# Interface swaps in an antibody Fv against a HicB-like antitoxin

The starting design is an antibody Fv modelled against a largely helical stretch of a HicB-like antitoxin domain-containing protein.

Target: MNMVKHFKMVIEKHSDGYIAYPIGIVGAVVGQGESYEKALSDVKSALNCYVEIFRQDILEHISPVEVFIAETGVTV

Starting design: VH: QVQLVQSGAEVKKPGASVKVSCKAFGYTSDKYLIHWVRQAPGQGLEWVGWIMIKYGFTNYAQKFQGRVTMTRDTSISTAYMELSRLRSDDTAVYYCARELVGDYSEVIWGQGTMVTVSS VL: DIQMTQSPSSVSASVGDRVTIACRASESISNDLNWYQQRPGKAPQLLIYAASSLRSGVPSRFSGSGSGTDFTLTINSLQPEDFATYYCQQNYRISVTFGGGTKLEIK

The two are predicted to dock like this:
């Protein structure tokens, strides 16, 4: 049975490139690249490897939580 | 022609930490696991954990959770195992072993690193 | 964790004998069972993977069988270099476990 697993992704632009990482995974899975597309491609490769390694144990390494992104201000 | 070479023997006091290295030589994909396996004198093999070199994923045996940290430096093809809060029953030969992701038929072992913990 | 039970813990045999070593898993591991040989003072070496597949370079006198929970390593016509300790090891789960070992000694 072939199933597509969907992962929520955060992609951050930094001065020295892009990083990408999924939400709700136990442990760190991080991709990087010089563009949005390269970072996303790299993290997809890392996720494919992660799924291959964890096989039937994968559900113990996914922590599906609700994710909210909010902005708040504080005086610095 | 892949070979694993480990760092030299260590003598430590109880309560200290030890960091053992395992360097891979020869051409290889970076899509592999380095397992750490220890063997106390006269005893059997005990799995400590693994680290996936390319992406740094780790998995530790429950017995070692909280005391072991596995890291890597991909630029020099080297994996590390650090064991903290050492006690005398941590005295063992520590082996690293490479397992190719997706092909469990190929495994290569390092020569072992003796770690002695004594007061 | 999957517990791996080997028997016997030791066996004494002569050159030319046939030796059988058993390994039992606490739950089904399909055929994800490996056999290792370890000579004194040396690192373990893989003999058999996937329960019955012989690693390249391993003599044909070694064979493995079984699936699920019960596995066997057989050595036909024992040779002097076969006196070693043998371990089974499951890789069905990502948290690897070894059997306790079987020491094969010369009679």
């Amino acid at each position: 049975m072939n199933m597509v697993k969907h992962f929520k992704m955060v992609i951050e632009k930094h001065s020295d490139g892009y990083i990408a990482y999924p939400i709700g995974i136990v442990g760190a899975v991080v991709g990087q690249g010089e563009s949005y597309e390269k970072a996303l491609s790299d993290v997809k490769s890392a996720l494919n490897c992660y799924v291959e390694i964890f096989r039937q144990d994968i559900l113990e390494h996914i922590s599906p939580v609700e994710v909210f992104i909010a902005e708040t201000g504080v005086t610095v | 022609q892949v070979q694993l070479v480990q760092s030299g023997a260590e003598v430590k006091k109880p309560g200290a930490s030890v960091k053992v290295s395992c360097k891979a030589f020869g051409y290889t994909s970076d899509k592999y696991l380095i397992h750490w396996v220890r063997q106390a004198p006269g005893q059997g093999l005990e799995w400590v954990g693994w680290i996936m070199i390319k992406y740094g994923f780790t998995n530790y045996a429950q017995k070692f959770q909280g005391r072991v940290t596995m890291t890597r430096d991909t630029s020099i093809s080297t994996a590390y195992m650090e064991l903290s809060r050492l006690r005398s029953d941590d005295t063992a030969v520590y082996y690293c072993a490479r397992e190719l992701v997706g092909d469990y038929s190929e495994v290569i072992w390092g020569q072992g690193t003796m770690v002695t913990v004594s007061s | 964790d999957i517990q791996m039970t080997q028997s016997p813990s030791s066996v004494s045999a002569s050159v030319g004998d046939r030796v059988t070593i058993a390994c039992r898993a606490s739950e089904s591991i399909s055929n994800d069972l490996n056999w290792y040989q370890q000579r004194p003072g040396k690192a373990p070496q893989l003999l058999i993977y996937a329960a019955s597949s012989l690693r390249s370079g391993v003599p044909s006198r070694f064979s493995g069988s079984g699936s699920g929970t019960d596995f066997t390593l057989t050595i036909n016509s024992l040779q002097p270099e076969d006196f070693a300790t043998y371990y089974c090891q499951q890789n069905y789960r990502i948290s690897v476990t070894f059997g306790g070992g079987t020491k094969l000694e010369i009679k």

Binder residues are marked HC (heavy chain) or LC (light chain), and unmarked residues are the target's. Numbering runs sequentially along each chain.

HC Trp50, HC Met52, HC Tyr55, HC Phe57 and HC Val101 cover a hydrophobic face that includes Ala46, Cys49, Tyr50, Ile53 and Phe54. The third LC binding loop lies along Phe54 to Asp57. Salt bridges join HC Lys31 to Glu52, LC Asp32 to Arg55 and LC Arg93 to Asp57.

All structures and binding outcomes here come from computation, not experiment. Each variant is built on and compared with the baseline, the best design so far, which changes only where stated.

## 1. HC Y55F, HC F57E and LC R93K

Against the baseline, this triple variant's predicted binding is judged worse. It cannot be placed reliably on the target. Putting a carboxylate where HC Phe57 meets Val29, Ala46, Tyr50 and Ile53 is plausibly costly, but no swap is tested alone.

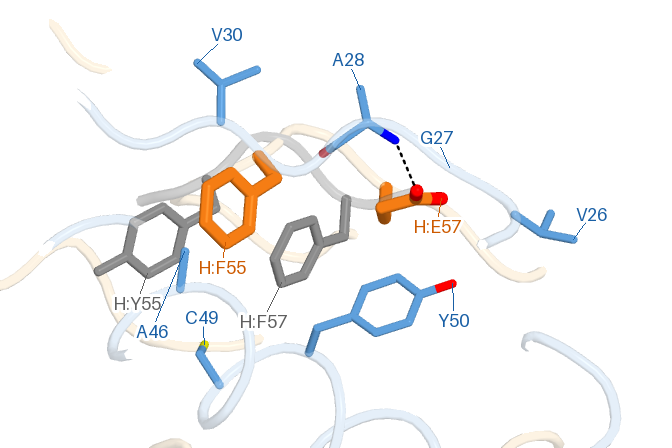
HC Y55F and F57E near Ala46, Cys49 and Tyr50, with old side chains gray, new ones orange and target residues blue. In every panel, a dashed line is a polar contact in that particular model; the discussion ignores those that don't recur across predictions.

## 2. HC Y104D

With HC Y104D, the binder is predicted to bind as strongly as the baseline. Neither tyrosine nor aspartate keeps a lasting target contact in this pose, which may explain the tolerance.

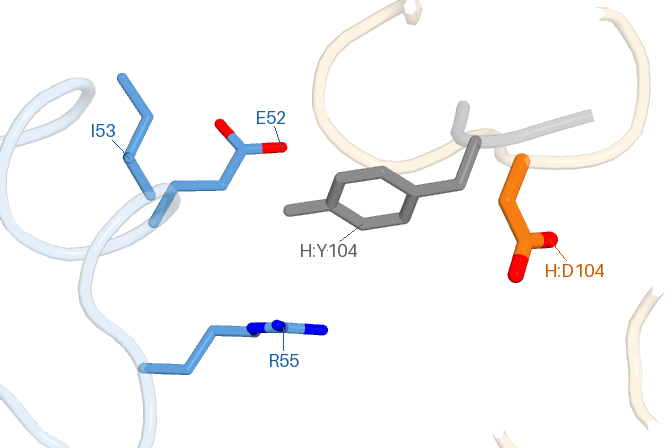
HC Y104D with Glu52, Ile53 and Arg55.

## 3. LC Y92L

The binder carrying LC Y92L outperforms the baseline in modelled binding, and the swap is carried forward. The tyrosine rests against Gln56 and makes backbone hydrogen bonds to Arg55 and Gln56, whereas leucine only grazes Phe54 and Ile58. The benefit may arise nearby: HC Leu33 and LC Arg93 now reach Ile53, although the latter gives up its Asp57 salt bridge.

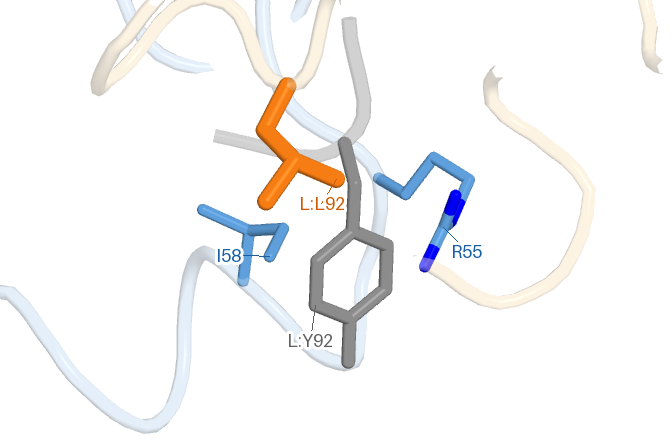
LC Y92L near Arg55 and Ile58, with the old binder overlaid on the new pose.

## 4. LC R93D

Once LC R93D is made, the binder is expected to grip far more loosely than the baseline. The arginine lies against Ile53 and Phe54, while the variant has no dependable pose. A short, acidic side chain probably cannot replace arginine's long aliphatic stem on this nonpolar patch.

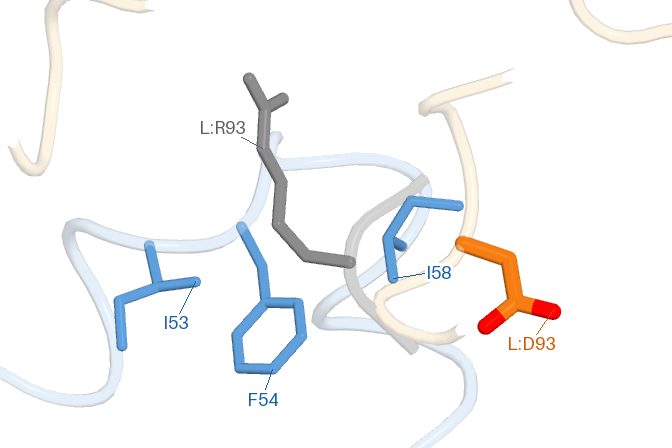
LC R93D overlaid on the earlier pose, near Ile53, Phe54 and Ile58.

## 5. LC R93T

Carrying LC R93T, the binder is predicted to bind far worse than the baseline. Its placement is again uncertain. Threonine is neutral, so lost reach or lost positive charge would explain both swaps here better than added acidity.

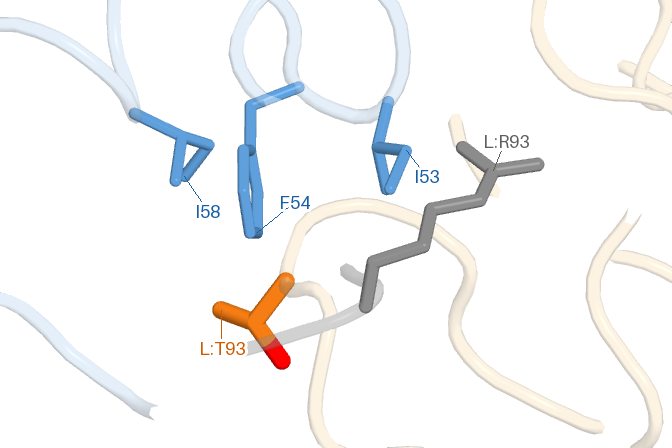
LC R93T overlaid on the earlier pose, beside Ile53, Phe54 and Ile58.

## 6. HC K31M

Under HC K31M, computed affinity goes down. Methionine preserves the packing against Cys49 but cannot form lysine's salt bridge with Glu52, suggesting that this charge pair matters in the current pose.

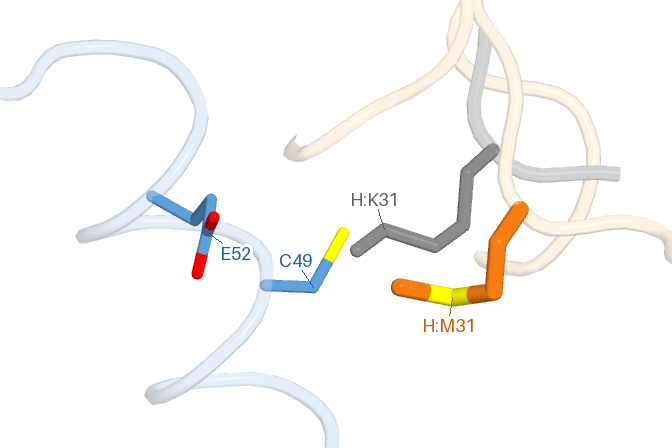
HC K31M beside Cys49 and Glu52.

## 7. HC V101M

The HC V101M variant's predicted binding is judged far worse than the baseline's. Valine sits against Glu52 and Ile53, and the longer methionine may crowd that spot. The variant's structure is too uncertain to confirm this.

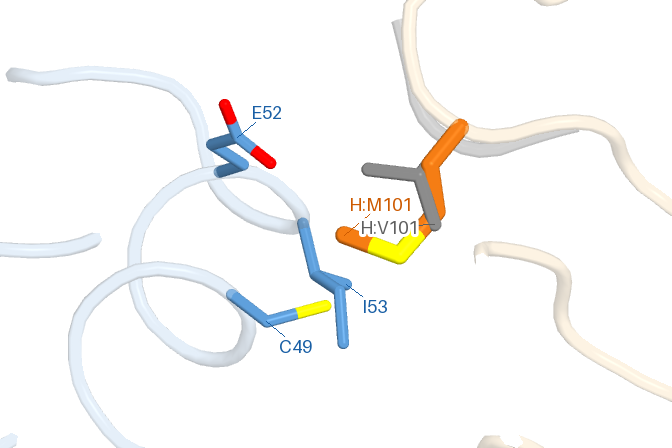
HC V101M overlaid on the earlier pose, near Cys49, Glu52 and Ile53.

## 8. LC I94L

With LC I94L, the binder is expected to bind much more weakly than the baseline. Isoleucine contacts Val26 and Ile58, but no reliable arrangement emerges for leucine. The two are alike in size and hydrophobicity, so branching may determine the fit.

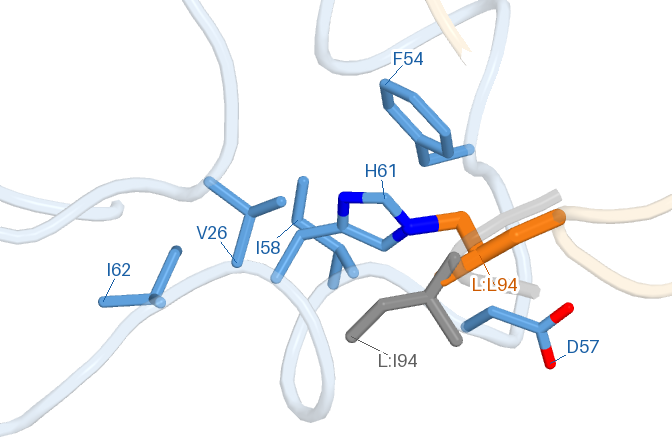
LC I94L among Val26, Phe54, Asp57 and Ile58.

## 9. LC L92Y, LC I94A and LC V96R

The binder with these three swaps outperforms the baseline in predicted binding, and all are carried forward. The pose shifts. Restored LC Tyr92 hydrogen-bonds to Gln56, backbone to backbone, and LC Ala94 trades isoleucine's contacts for Phe54 and Asp57, with a backbone hydrogen bond to the latter. HC Trp50 and HC Asn59 also meet Phe54.

Against these gains, HC Lys31 loses its salt bridge, and LC Arg96 brings a like charge near Arg55, where valine made no lasting contact. No single swap can be credited.

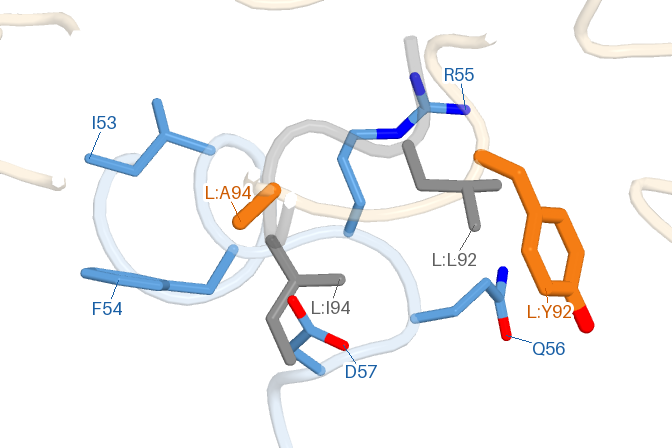
LC I94A and L92Y along Ile53 to Asp57, with the old binder overlaid on the new pose.

## 10. HC K31S

Once HC K31S is made, the modelled grip is about as tight as the baseline's. Serine loses lysine's hydrogen bond to Ser45 and its packing against Cys49. With the Glu52 salt bridge already gone, these contacts appear dispensable.

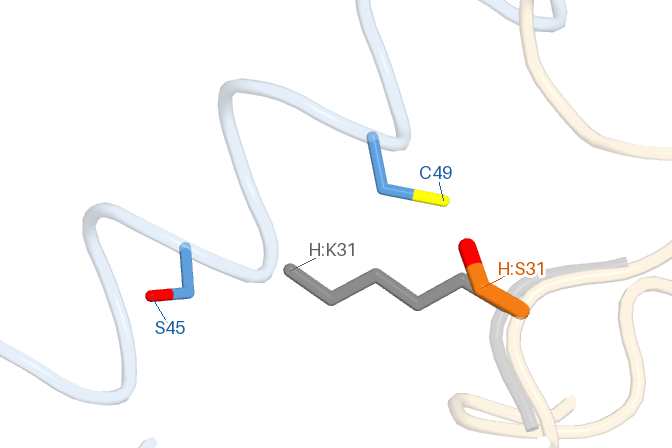
HC K31S near Ser45 and Cys49.

## 11. LC Y92R

Carrying LC Y92R, the binder is predicted to bind like the baseline. Arginine keeps both the packing against Gln56 and the main-chain hydrogen bond, which needs no aromatic ring.

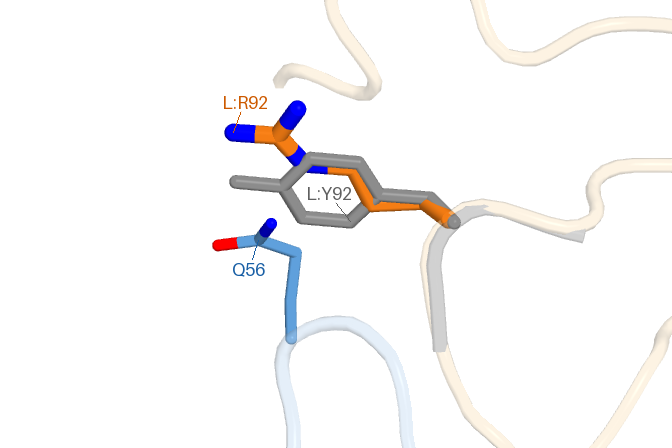
LC Y92R beside Gln56.

## 12. HC K31D

Under HC K31D, computed affinity holds steady. Aspartate gives up the Ser45 and Cys49 contacts, and HC Tyr55 also leaves Ser45. Tolerance of a charge reversal suggests that this edge of the interface now contributes little.

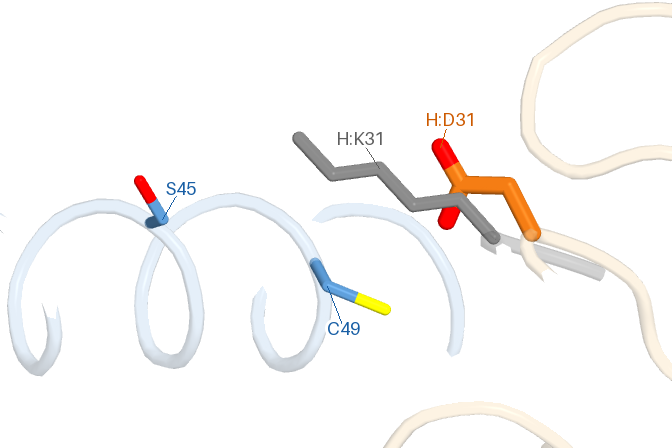
HC K31D near Ser45 and Cys49.

## 13. HC Y104R

Against the baseline, the HC Y104R variant's predicted binding is judged worse. The tyrosine now hydrogen-bonds to Glu52 and Arg55 and leans on Arg55. Arginine loses these contacts and sets a positive charge beside Arg55, while the bond between LC Tyr92 and Gln56 disappears. Repulsion is a likely cause.

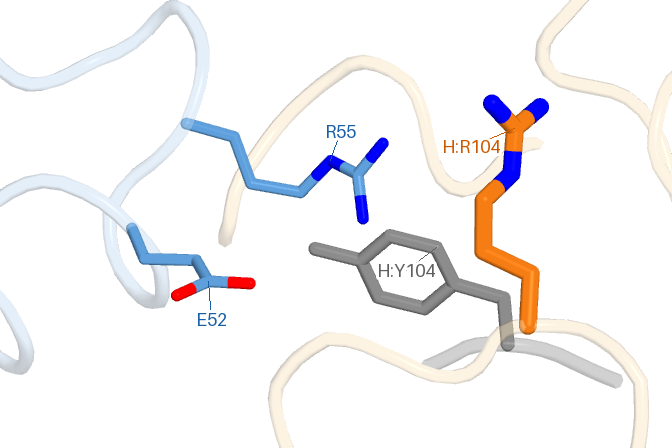
HC Y104R beside Glu52 and Arg55.

## 14. HC F57W

With HC F57W, the binder is predicted to bind more strongly than the baseline, and the swap is carried forward. Tryptophan keeps phenylalanine's contacts with Val29, Tyr50 and Ile53, extends to Ala46 and Cys49, and hydrogen-bonds to the Ala28 backbone. Its broader ring and indole NH seem to outweigh the loss of contact between HC Tyr55 and Ser45.

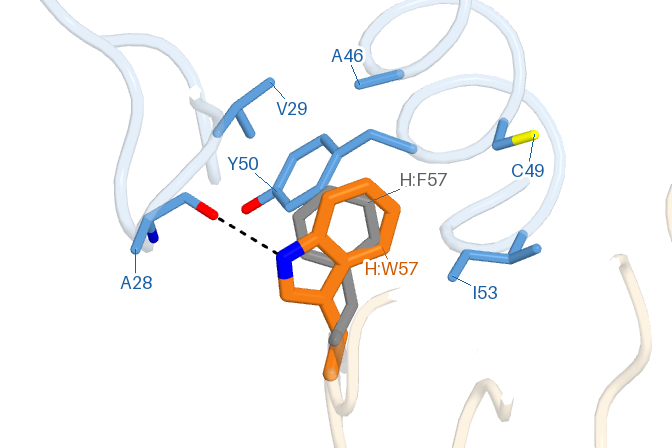
HC F57W among Ala28, Val29, Ala46, Cys49, Tyr50 and Ile53.

## 15. LC A94D

The binder carrying LC A94D underperforms the baseline in modelled binding. Aspartate still touches Phe54 but loses alanine's packing and backbone hydrogen bond with Asp57, probably because the two carboxylates repel. The neighbouring bond from LC Tyr92 to Gln56 also goes, and new HC Tyr55 bonds to Asp42 and Ser45 apparently do not compensate.

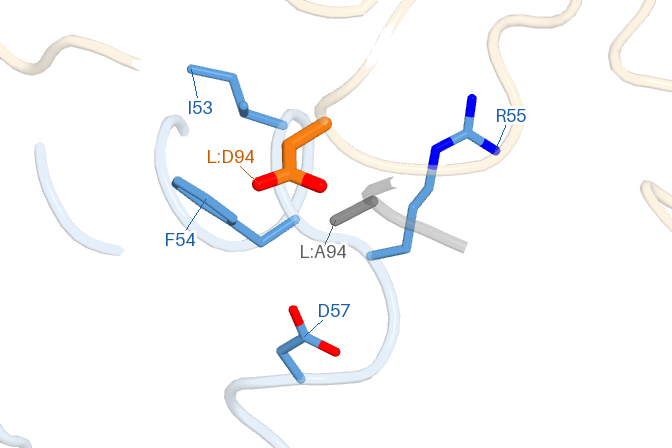
LC A94D near Ile53, Phe54, Arg55 and Asp57.

## 16. HC W50V

Once HC W50V is made, the binder is expected to grip about as tightly as the baseline. The smaller valine retains Ile53 but no longer reaches Phe54. HC Trp57 also loses its Ala28 bond, while HC Leu33 and HC Tyr104 gain packing against Glu52. These contacts do not readily explain the even result.

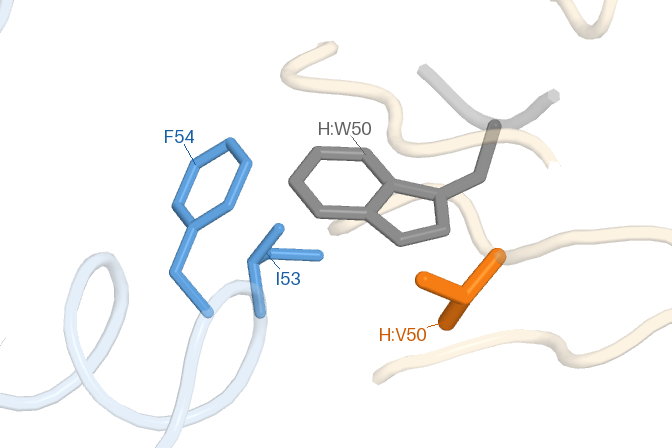
HC W50V beside Ile53 and Phe54.

## 17. LC Y92Q

Carrying LC Y92Q, the binder matches the baseline in predicted binding. Like tyrosine and arginine, glutamine rests on Gln56 and keeps the main-chain hydrogen bond, again pointing to a backbone role.

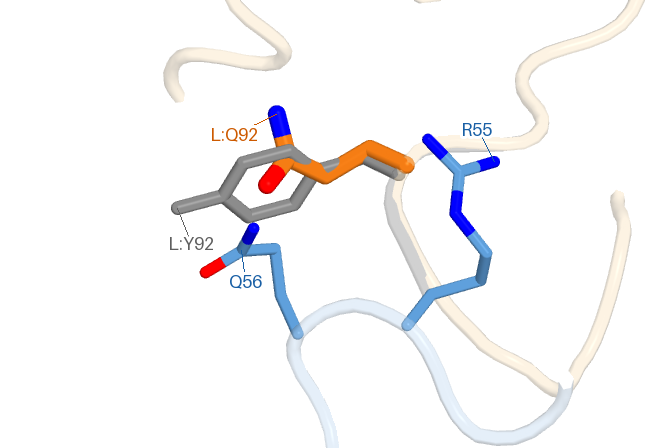
LC Y92Q beside Arg55 and Gln56.

## 18. HC Y104F

Under HC Y104F, computed affinity holds steady. Phenylalanine stays against Arg55 but drops the hydrogen bonds to Glu52 and Arg55. The hydroxyl therefore seems unnecessary, which supports repulsion or lost packing as the cost of HC Y104R.

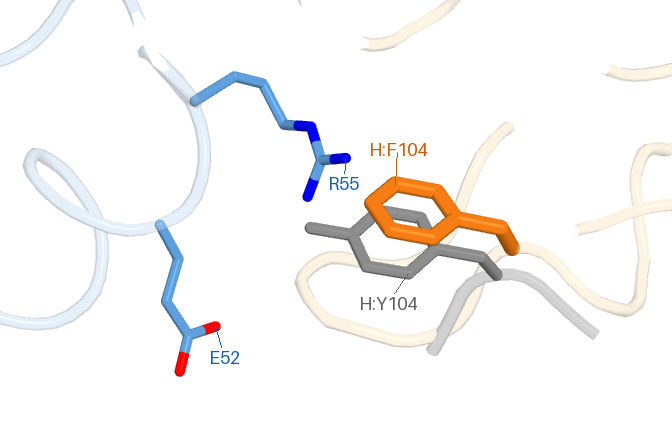
HC Y104F beside Glu52 and Arg55.

## The final design

The best design is variant 14, which differs from the start by HC F57W, LC I94A and LC V96R. It is predicted to bind far better than the start, and its interface is modelled with moderate confidence.

Final design: VH: QVQLVQSGAEVKKPGASVKVSCKAFGYTSDKYLIHWVRQAPGQGLEWVGWIMIKYGWTNYAQKFQGRVTMTRDTSISTAYMELSRLRSDDTAVYYCARELVGDYSEVIWGQGTMVTVSS VL: DIQMTQSPSSVSASVGDRVTIACRASESISNDLNWYQQRPGKAPQLLIYAASSLRSGVPSRFSGSGSGTDFTLTINSLQPEDFATYYCQQNYRASRTFGGGTKLEIK

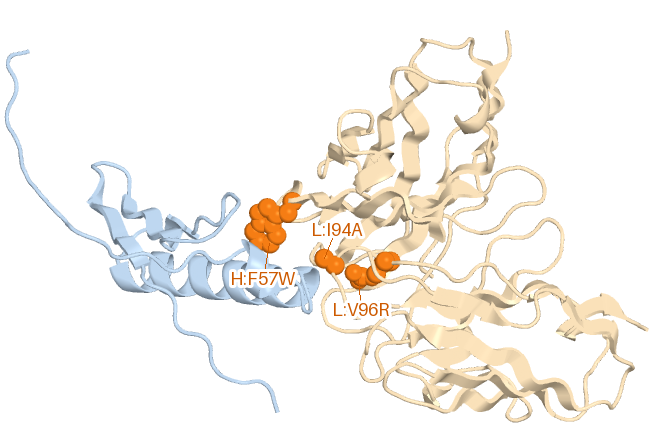
The final complex, with the target pale blue, the binder pale orange and side chains that differ from the start as orange spheres.

## What the target wants from a binder

The predictions favor hydrophobic cover over Ala46, Cys49, Tyr50 and Ile53, notably from a tryptophan at HC 57 that can also bond to the Ala28 backbone. Compact valine suits HC 101, and either tyrosine or phenylalanine at HC 104 suits Arg55.

Along Phe54 to Asp57, they favor backbone hydrogen bonds from the light chain, a small, uncharged residue at LC 94, and arginine at LC 93, which pairs with Asp57 and Glu60 in the final model. HC 31, HC 50 and LC 92 tolerate the swaps tried after the pose shift.

The predictions disfavor shortening LC 93, lengthening HC 101 and placing leucine at LC 94. They also disfavor like charges at HC 104 beside Arg55 and at LC 94 beside Asp57, although LC Arg96 near Arg55 is accommodated as part of a combined change.